User: The target is an NlpC/P60 domain-containing protein from Methylobacterium frigidaeris, possibly just one domain of it. The binder is a 63-residue minibinder.

Target sequence: MKSKVGWDTSDGPDGGNLACAWAVRHLVHDALKRWITRSDYTPTVYSELQSCFGEASDESDVPNGGIIISPTAMVKLPNGKRIRRIGHIGLLGSGSGGTRLIYSNKSSTARWAQSHTIDKWKSYYGGRGLKVLYYPLPHKGAQADS

Starting binder: NMRDEIIFSLSFDIMDEADALIMKLIDYPDSPEYKRAKAMFVAAHRIVKRISRKILGDNPDGN

A model of the two together, with the target as the first chain:
Amino acid sequence: MKSKVGWDTSDGPDGGNLACAWAVRHLVHDALKRWITRSDYTPTVYSELQSCFGEASDESDVPNGGIIISPTAMVKLPNGKRIRRIGHIGLLGSGSGGTRLIYSNKSSTARWAQSHTIDKWKSYYGGRGLKVLYYPLPHKGAQADS
Amino acid sequence: NMRDEIIFSLSFDIMDEADALIMKLIDYPDSPEYKRAKAMFVAAHRIVKRISRKILGDNPDGN
Repeated sequence: MKSKVGWDTSDGPDGGNLACAWAVRHLVHDALKRWITRSDYTPTVYSELQSCFGEASDESDVPNGGIIISPTAMVKLPNGKRIRRIGHIGLLGSGSGGTRLIYSNKSSTARWAQSHTIDKWKSYYGGRGLKVLYYPLPHKGAQADS
Repeated sequence: NMRDEIIFSLSFDIMDEADALIMKLIDYPDSPEYKRAKAMFVAAHRIVKRISRKILGDNPDGN
């Protein structure tokens, strides 16, 4: 994932502008030769992860290359209004706690990047009311029969 | 504004339904039905992203 910083994701959906889950599943496939998800949409990826693992892991229990996800979801704004906010998915890198590195696709550049720390991700996506969840890589990917 | 919120909600519903159809057709990626579902997903996402920035100030993954 670190060695892939700058990887061109423009083959992904919308010329790489809708490629967060696409980039994750392709990088994992390149490294491990299996598809951990078949979806390009974070709520569907989250549903698959829940099917596979149930409860999310503690951050400290997820090794490098594991998943951080804030699925697109309905949130309640300070004025009480309910509205959906767009989520994101990435891969955990080195470090621990709030300074641990996260790699993800940047839609503005259509490139894989060292895009956040955990603190930055929590501030942006958590601060917008989205869940911040950690999962190891699924053992069987998109296949349900194991 | 109310009009933007309605368009946003409908466009998100289109994204949800397009993704469900993509997943049903996942083994037929060359089919015209799959390709149309992918195009619909992308088009709806562009609308959702634009309105999300306008009404919420969101600019996801653009940090």

What is the site like?

Model: It mixes greasy target side chains (Leu18, Tyr41, Ile83, Ile86) with charged ones (Asp14, Arg84, Arg85, Arg128), and the binder meets it with two helices and a tail. All structures and outcomes here are computed, not measured.

User: Each round mutates the binder's parent sequence, the best so far. What does Ile26→Val do?

Model: The modelled interface improves, so Val26 joins the parent sequence. Both side chains rest against target Arg38 from the loop between the helices. Binder Lys38 also nears the like-charged target Arg25, so the contacts don't explain the gain.

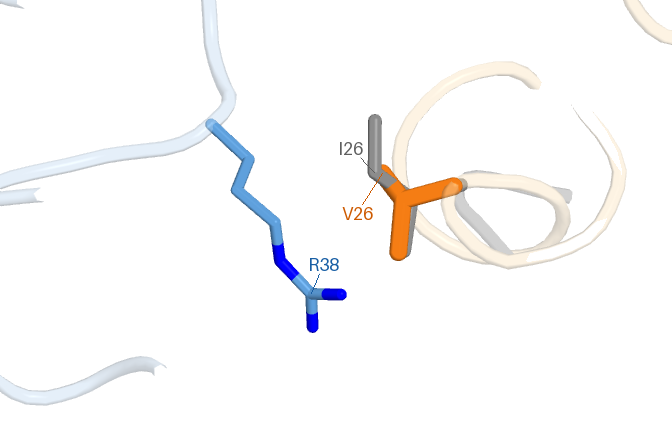
Ile26→Val beside target Arg38, with the old side chain gray, the new one orange and target residues blue. Throughout, dashed lines are the polar contacts of just the one model drawn; the discussion ignores those that don't recur across predictions.

User: And Asn59→Asp, in the tail?

Model: Predicted binding is unchanged, and the parent sequence stays. Aspartate keeps the backbone hydrogen bond to target Tyr124 and adds packing against it, to no evident benefit.

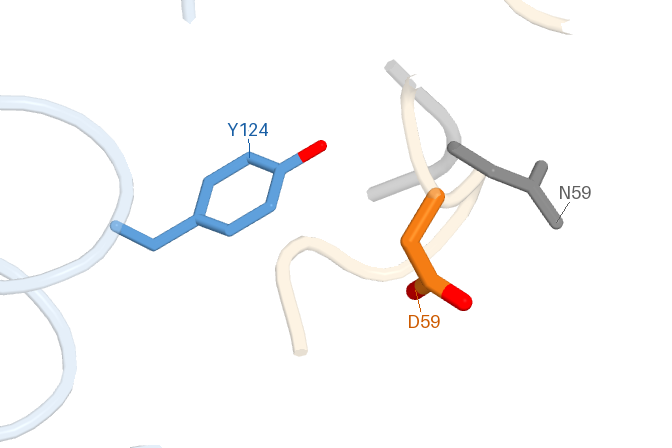
Asn59→Asp with target Tyr124.

User: What about Phe41→Met/Gly62→Thr?

Model: The modelled interface deteriorates sharply. On the second helix, Phe41 touches target Leu18 and Tyr41, while methionine reaches only the tyrosine. Thr62 gains a hydrogen bond to target Tyr124. Losing either a flat ring or glycine's flexibility could be responsible.

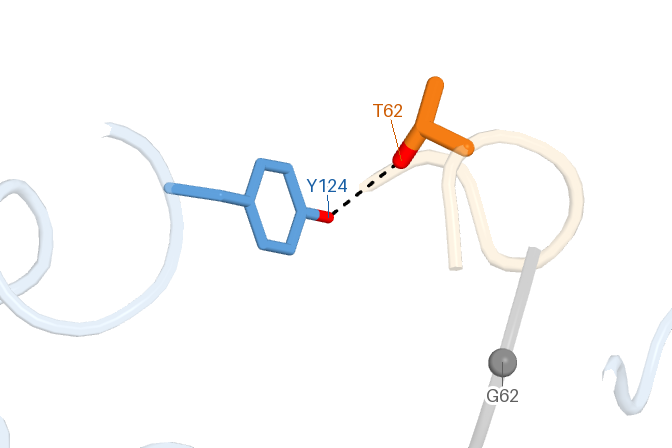
Gly62→Thr near target Tyr124, with the old binder laid onto the new pose.

User: How does Phe12→Trp/Ser52→Val fare?

Model: It comes out far behind in the prediction, with no reliable placement on the target. In the parent sequence, Phe12 on the first helix sits against target Thr72 and Arg84, and Ser52 grazes target Ile86. Both replacements are bulkier, so crowding is plausible.

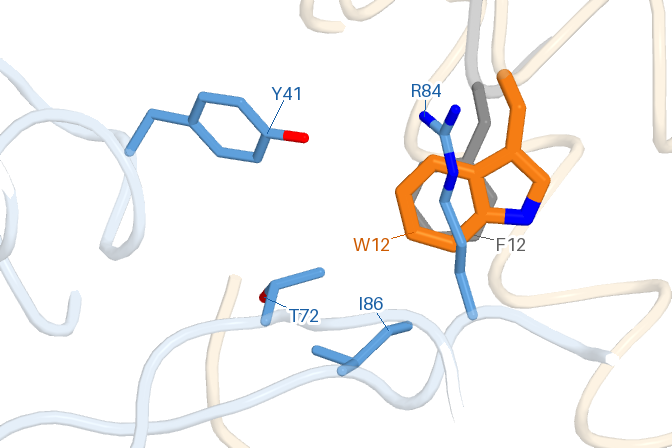
Phe12→Trp with target Tyr41, Thr72, Arg84 and Ile86.

User: Next is Leu56→Asp/Asp58→Pro.

Model: Predicted binding is weaker. Asp56 takes over the salt bridges to target Arg85 and Arg128, while Pro58 makes no lasting contact. Leucine's contact with target Leu77 goes, as does the tail's backbone bond to target Tyr124. Relocating the charge apparently doesn't make up for this.

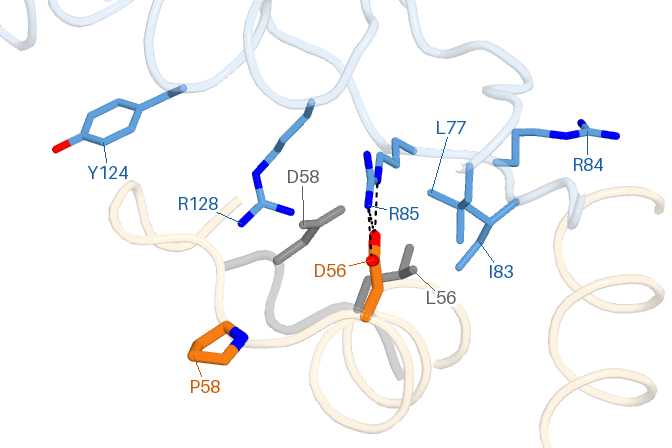
Leu56→Asp/Asp58→Pro with target Leu77, Ile83, Arg84, Arg85, Tyr124 and Arg128.

User: What happens with Val42→Ile/Asn63→Phe?

Model: The modelled interaction gets weaker. Ile42 adds target Pro13 to its contact with target Asp14, while the terminal residue leaves target Leu18 and Cys20 for His116. That shift may be costly, but neither mutation is tested alone.

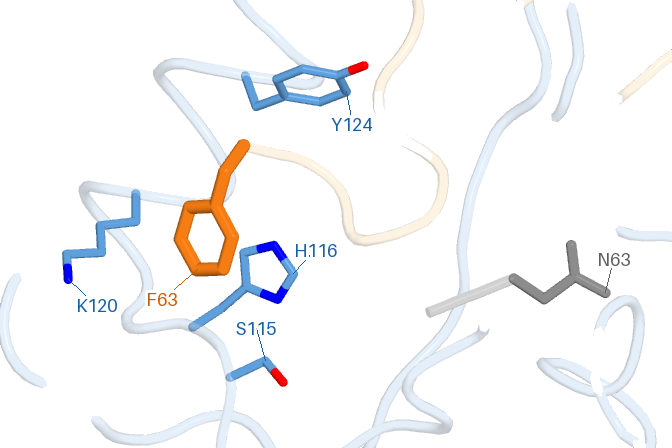
Asn63→Phe with target Ser115, His116, Lys120 and Tyr124, the old binder laid onto the new pose.

User: And Leu21→Arg?

Model: It draws level in the prediction and isn't kept. Neither side chain at this first-helix position engages the target steadily, which probably explains why the charge matters so little.

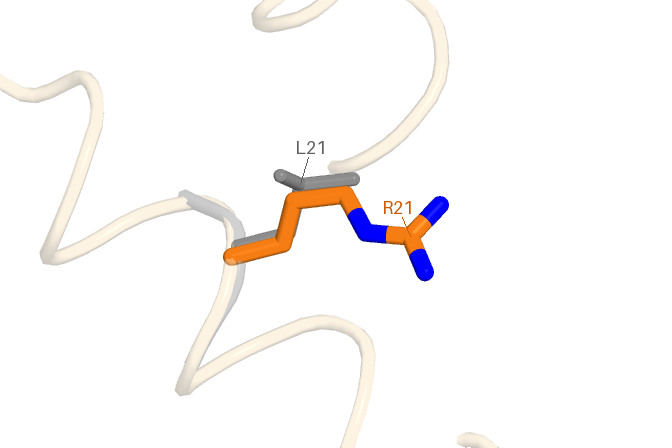
Leu21→Arg, with no target residue close enough to draw.

User: What does Asp19→Met/Asp58→Glu give?

Model: Predicted binding is greatly reduced. Met19 still lies against target Tyr41 but cannot reproduce aspartate's hydrogen bonds to target Ser39 and Thr44. Glu58 retains both arginine salt bridges. That casts suspicion on position 19, though glutamate's extra length could also disturb the tail.

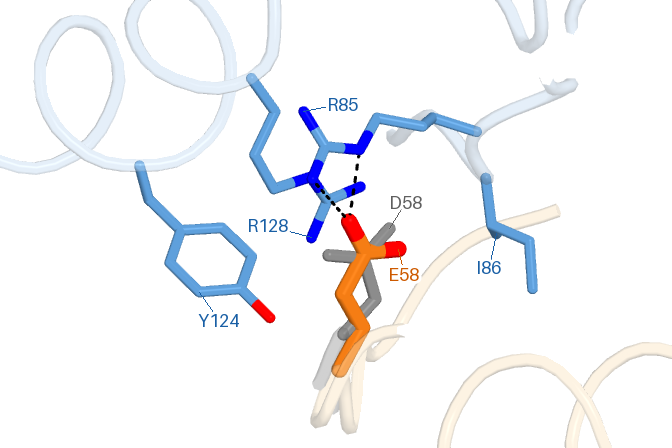
Asp58→Glu with target Arg85, Ile86, Tyr124 and Arg128.

User: How about Phe8→Tyr/Asn59→Asp?

Model: Predicted binding is stronger, and both mutations enter the parent sequence. Tyr8 keeps the ring against target Ile83 and adds a hydrogen bond to the backbone of target Arg84. Asp59 again leans on target Tyr124. Since it makes no difference alone, the new hydroxyl is the likely source of the gain.

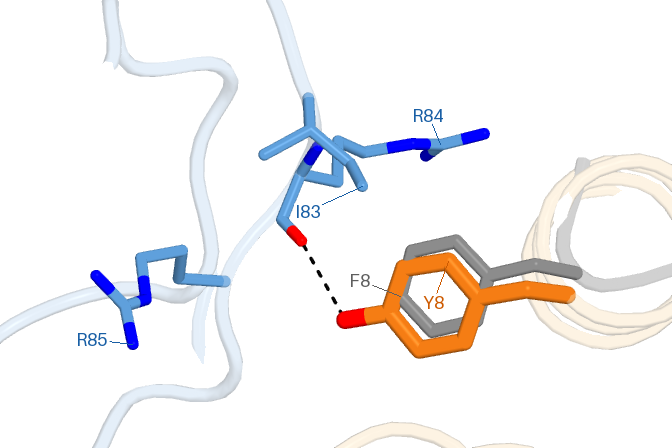
Phe8→Tyr with target Ile83, Arg84 and Arg85.

User: What follows from Glu17→Arg/Val48→Ala?

Model: Predicted binding is essentially unchanged, so neither is adopted. Binder position 17 has no stable partner with either charge. On the second helix, alanine only brushes target Ile86, which valine packs against.

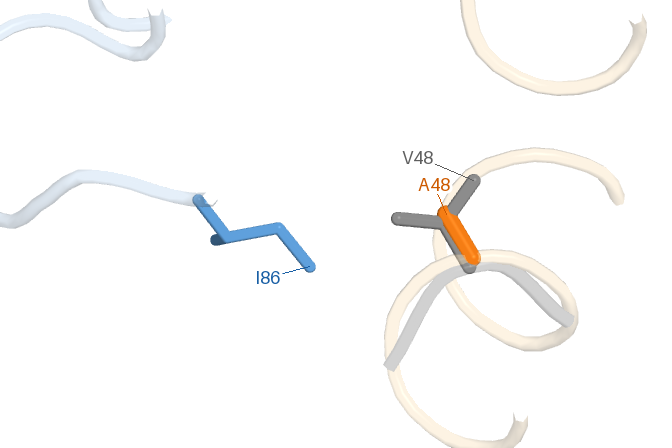
Val48→Ala with target Ile86.

User: And Asp27→Asn/Tyr28→Asp?

Model: The modelled interface holds steady, and the parent sequence stands. Asp27 only skims target Ser146, and Tyr28 and both replacements lack persistent contacts, so this part of the loop seems peripheral.

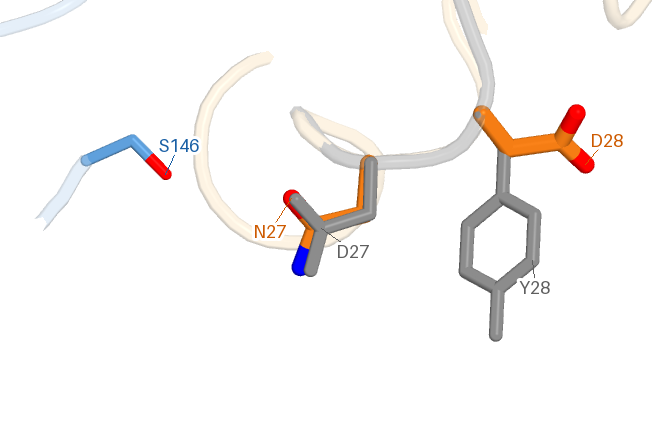
Asp27→Asn/Tyr28→Asp with target Ser146.

User: What does Val48→Ala do by itself?

Model: It finishes about even in the prediction, and valine stays. Contact with target Ile86 fades again, and binder Asp13 loses its salt bridge to target Arg84. Neither looks essential, although new contacts, such as binder Tyr8 packing against that arginine, may compensate.

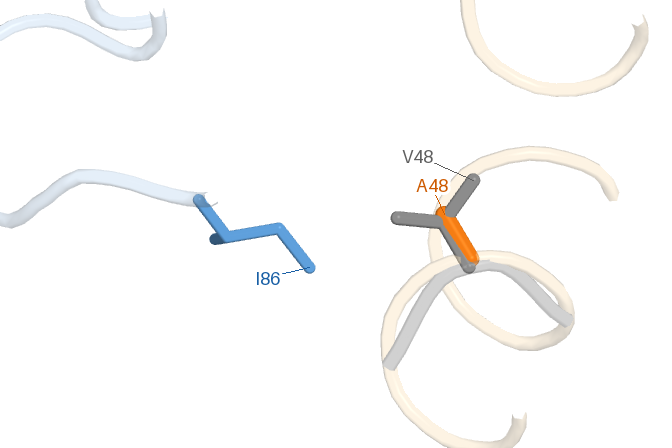
Val48→Ala alone, with target Ile86.

User: What about Arg46→Val/Asp58→Ile?

Model: The modelled interaction gets much weaker. Val46 still touches target Asp14, and Ile58 touches target Arg85 and Arg128, but the salt bridges at both sites vanish. Greasy contact seems a poor substitute for charge pairing, though each mutation's share is unknown.

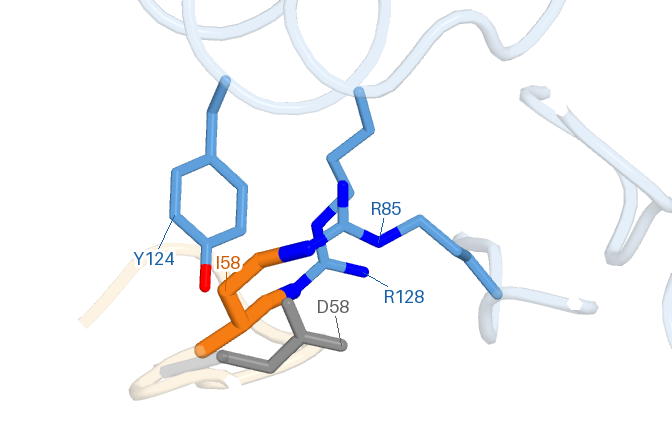
Asp58→Ile with target Arg85, Tyr124 and Arg128.

User: And Arg46→Tyr?

Model: This comes out behind in the prediction. From the second helix, arginine packs against target Asp14 and Leu18 and pairs with the aspartate's charge, whereas tyrosine hardly reaches either. With only one mutation involved, this suggests that the long, positive side chain matters.

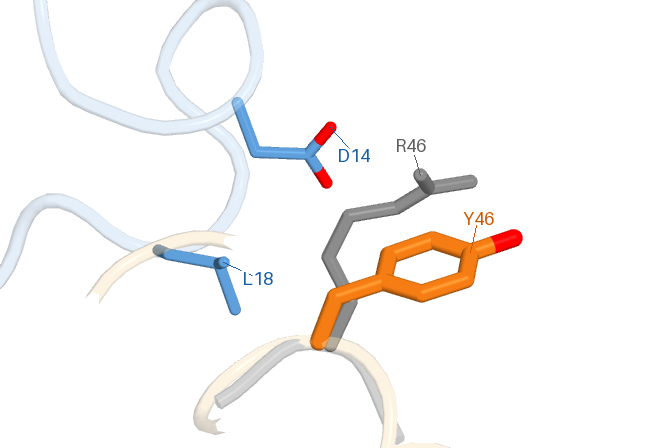
Arg46→Tyr with target Asp14 and Leu18.

User: How does Asp13→Tyr/His45→Tyr fare?

Model: Predicted binding is improved, and both are carried forward. Tyr13 gives up the salt bridge to target Arg84 and finds no regular partner. Tyr45 lies against target Leu18, as histidine does, while binder Lys49 gains hydrogen bonds to target Ser107 and the backbone of target Asn17. A larger, less polar ring may suit the leucine, but the pairing prevents assigning credit.

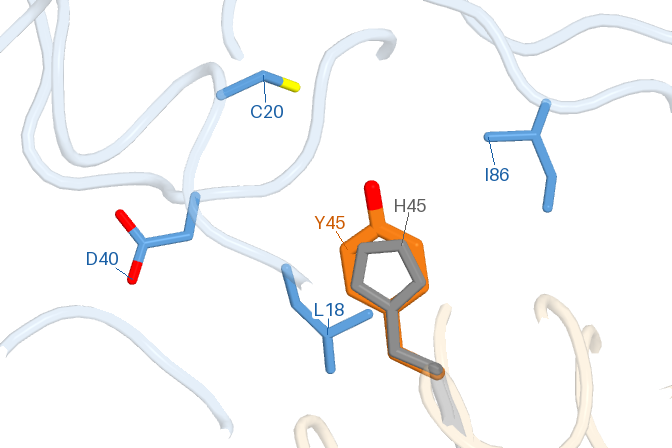
His45→Tyr with target Leu18, Cys20, Asp40 and Ile86.

User: And Phe12→Met/Pro60→Leu?

Model: Predicted binding is far weaker. Met12 keeps target Arg84 but loses Thr72. Leu60 reaches target Ile86, where proline only grazes target Ser107, and binder Leu56 loses its backbone bond to target Arg85. A poorer fit at 12 or a loosened tail could each be the cause.

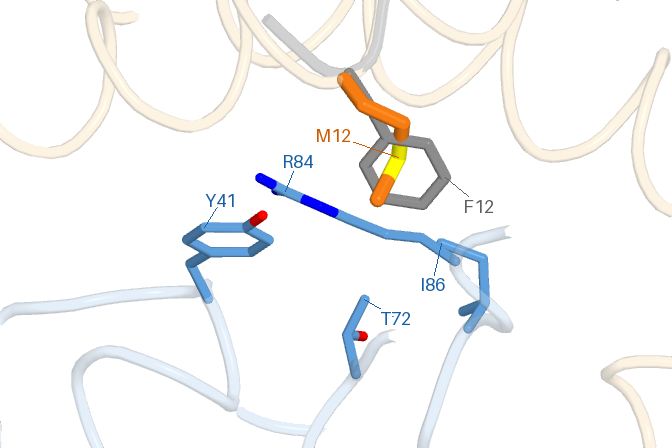
Phe12→Met with target Tyr41, Thr72, Arg84 and Ile86.

User: Which design is best overall?

Model: The one carrying Phe8→Tyr/Asp13→Tyr/Ile26→Val/His45→Tyr/Asn59→Asp. It comes out far ahead of the start in the prediction, with a confidently modelled interface.

Final binder: NMRDEIIYSLSFYIMDEADALIMKLVDYPDSPEYKRAKAMFVAAYRIVKRISRKILGDDPDGN

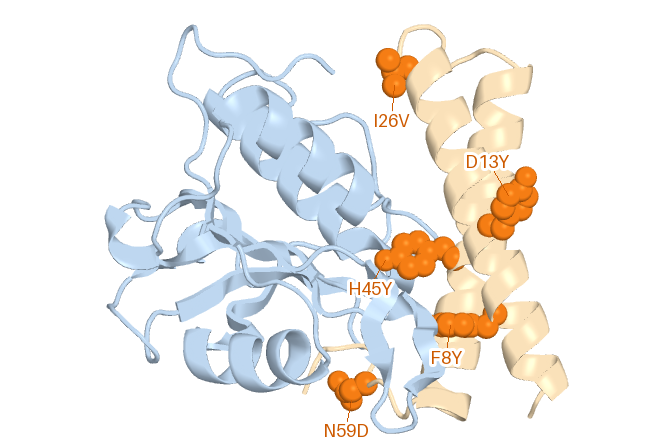
The whole final complex, with the target pale blue, the binder pale orange and side chains that differ from the start as orange spheres.

User: So what does this target want from a binder?

Model: The predictions favor aromatic rings on its greasy patches: binder Tyr8 on target Ile83, with a hydrogen bond to the nearby backbone, Phe12 on target Thr72 and Arg84, Phe41 on target Tyr41, and Tyr45 on target Leu18. Binder Leu56 adds aliphatic packing on target Ile83, and valine is preferred to isoleucine at 26.

They also favor matched polar partners: binder Arg46 with target Asp14, Asp58 with target Arg85 and Arg128, and Asp19 with target Ser39 and Thr44. Binder Asp16, never varied, bonds to target Tyr41 and Arg84. The cleanest evidence concerns positions 8, 26 and 46, since the other preferences rest on paired mutations or contacts alone.

Binder positions 17, 21, 27, 28 and 48 tolerate the substitutions tried. The predictions argue against trading the matched polar residues for greasy ones, replacing Phe12 or Phe41, and, more tentatively, putting bulkier side chains at the tail's positions 60, 62 and 63.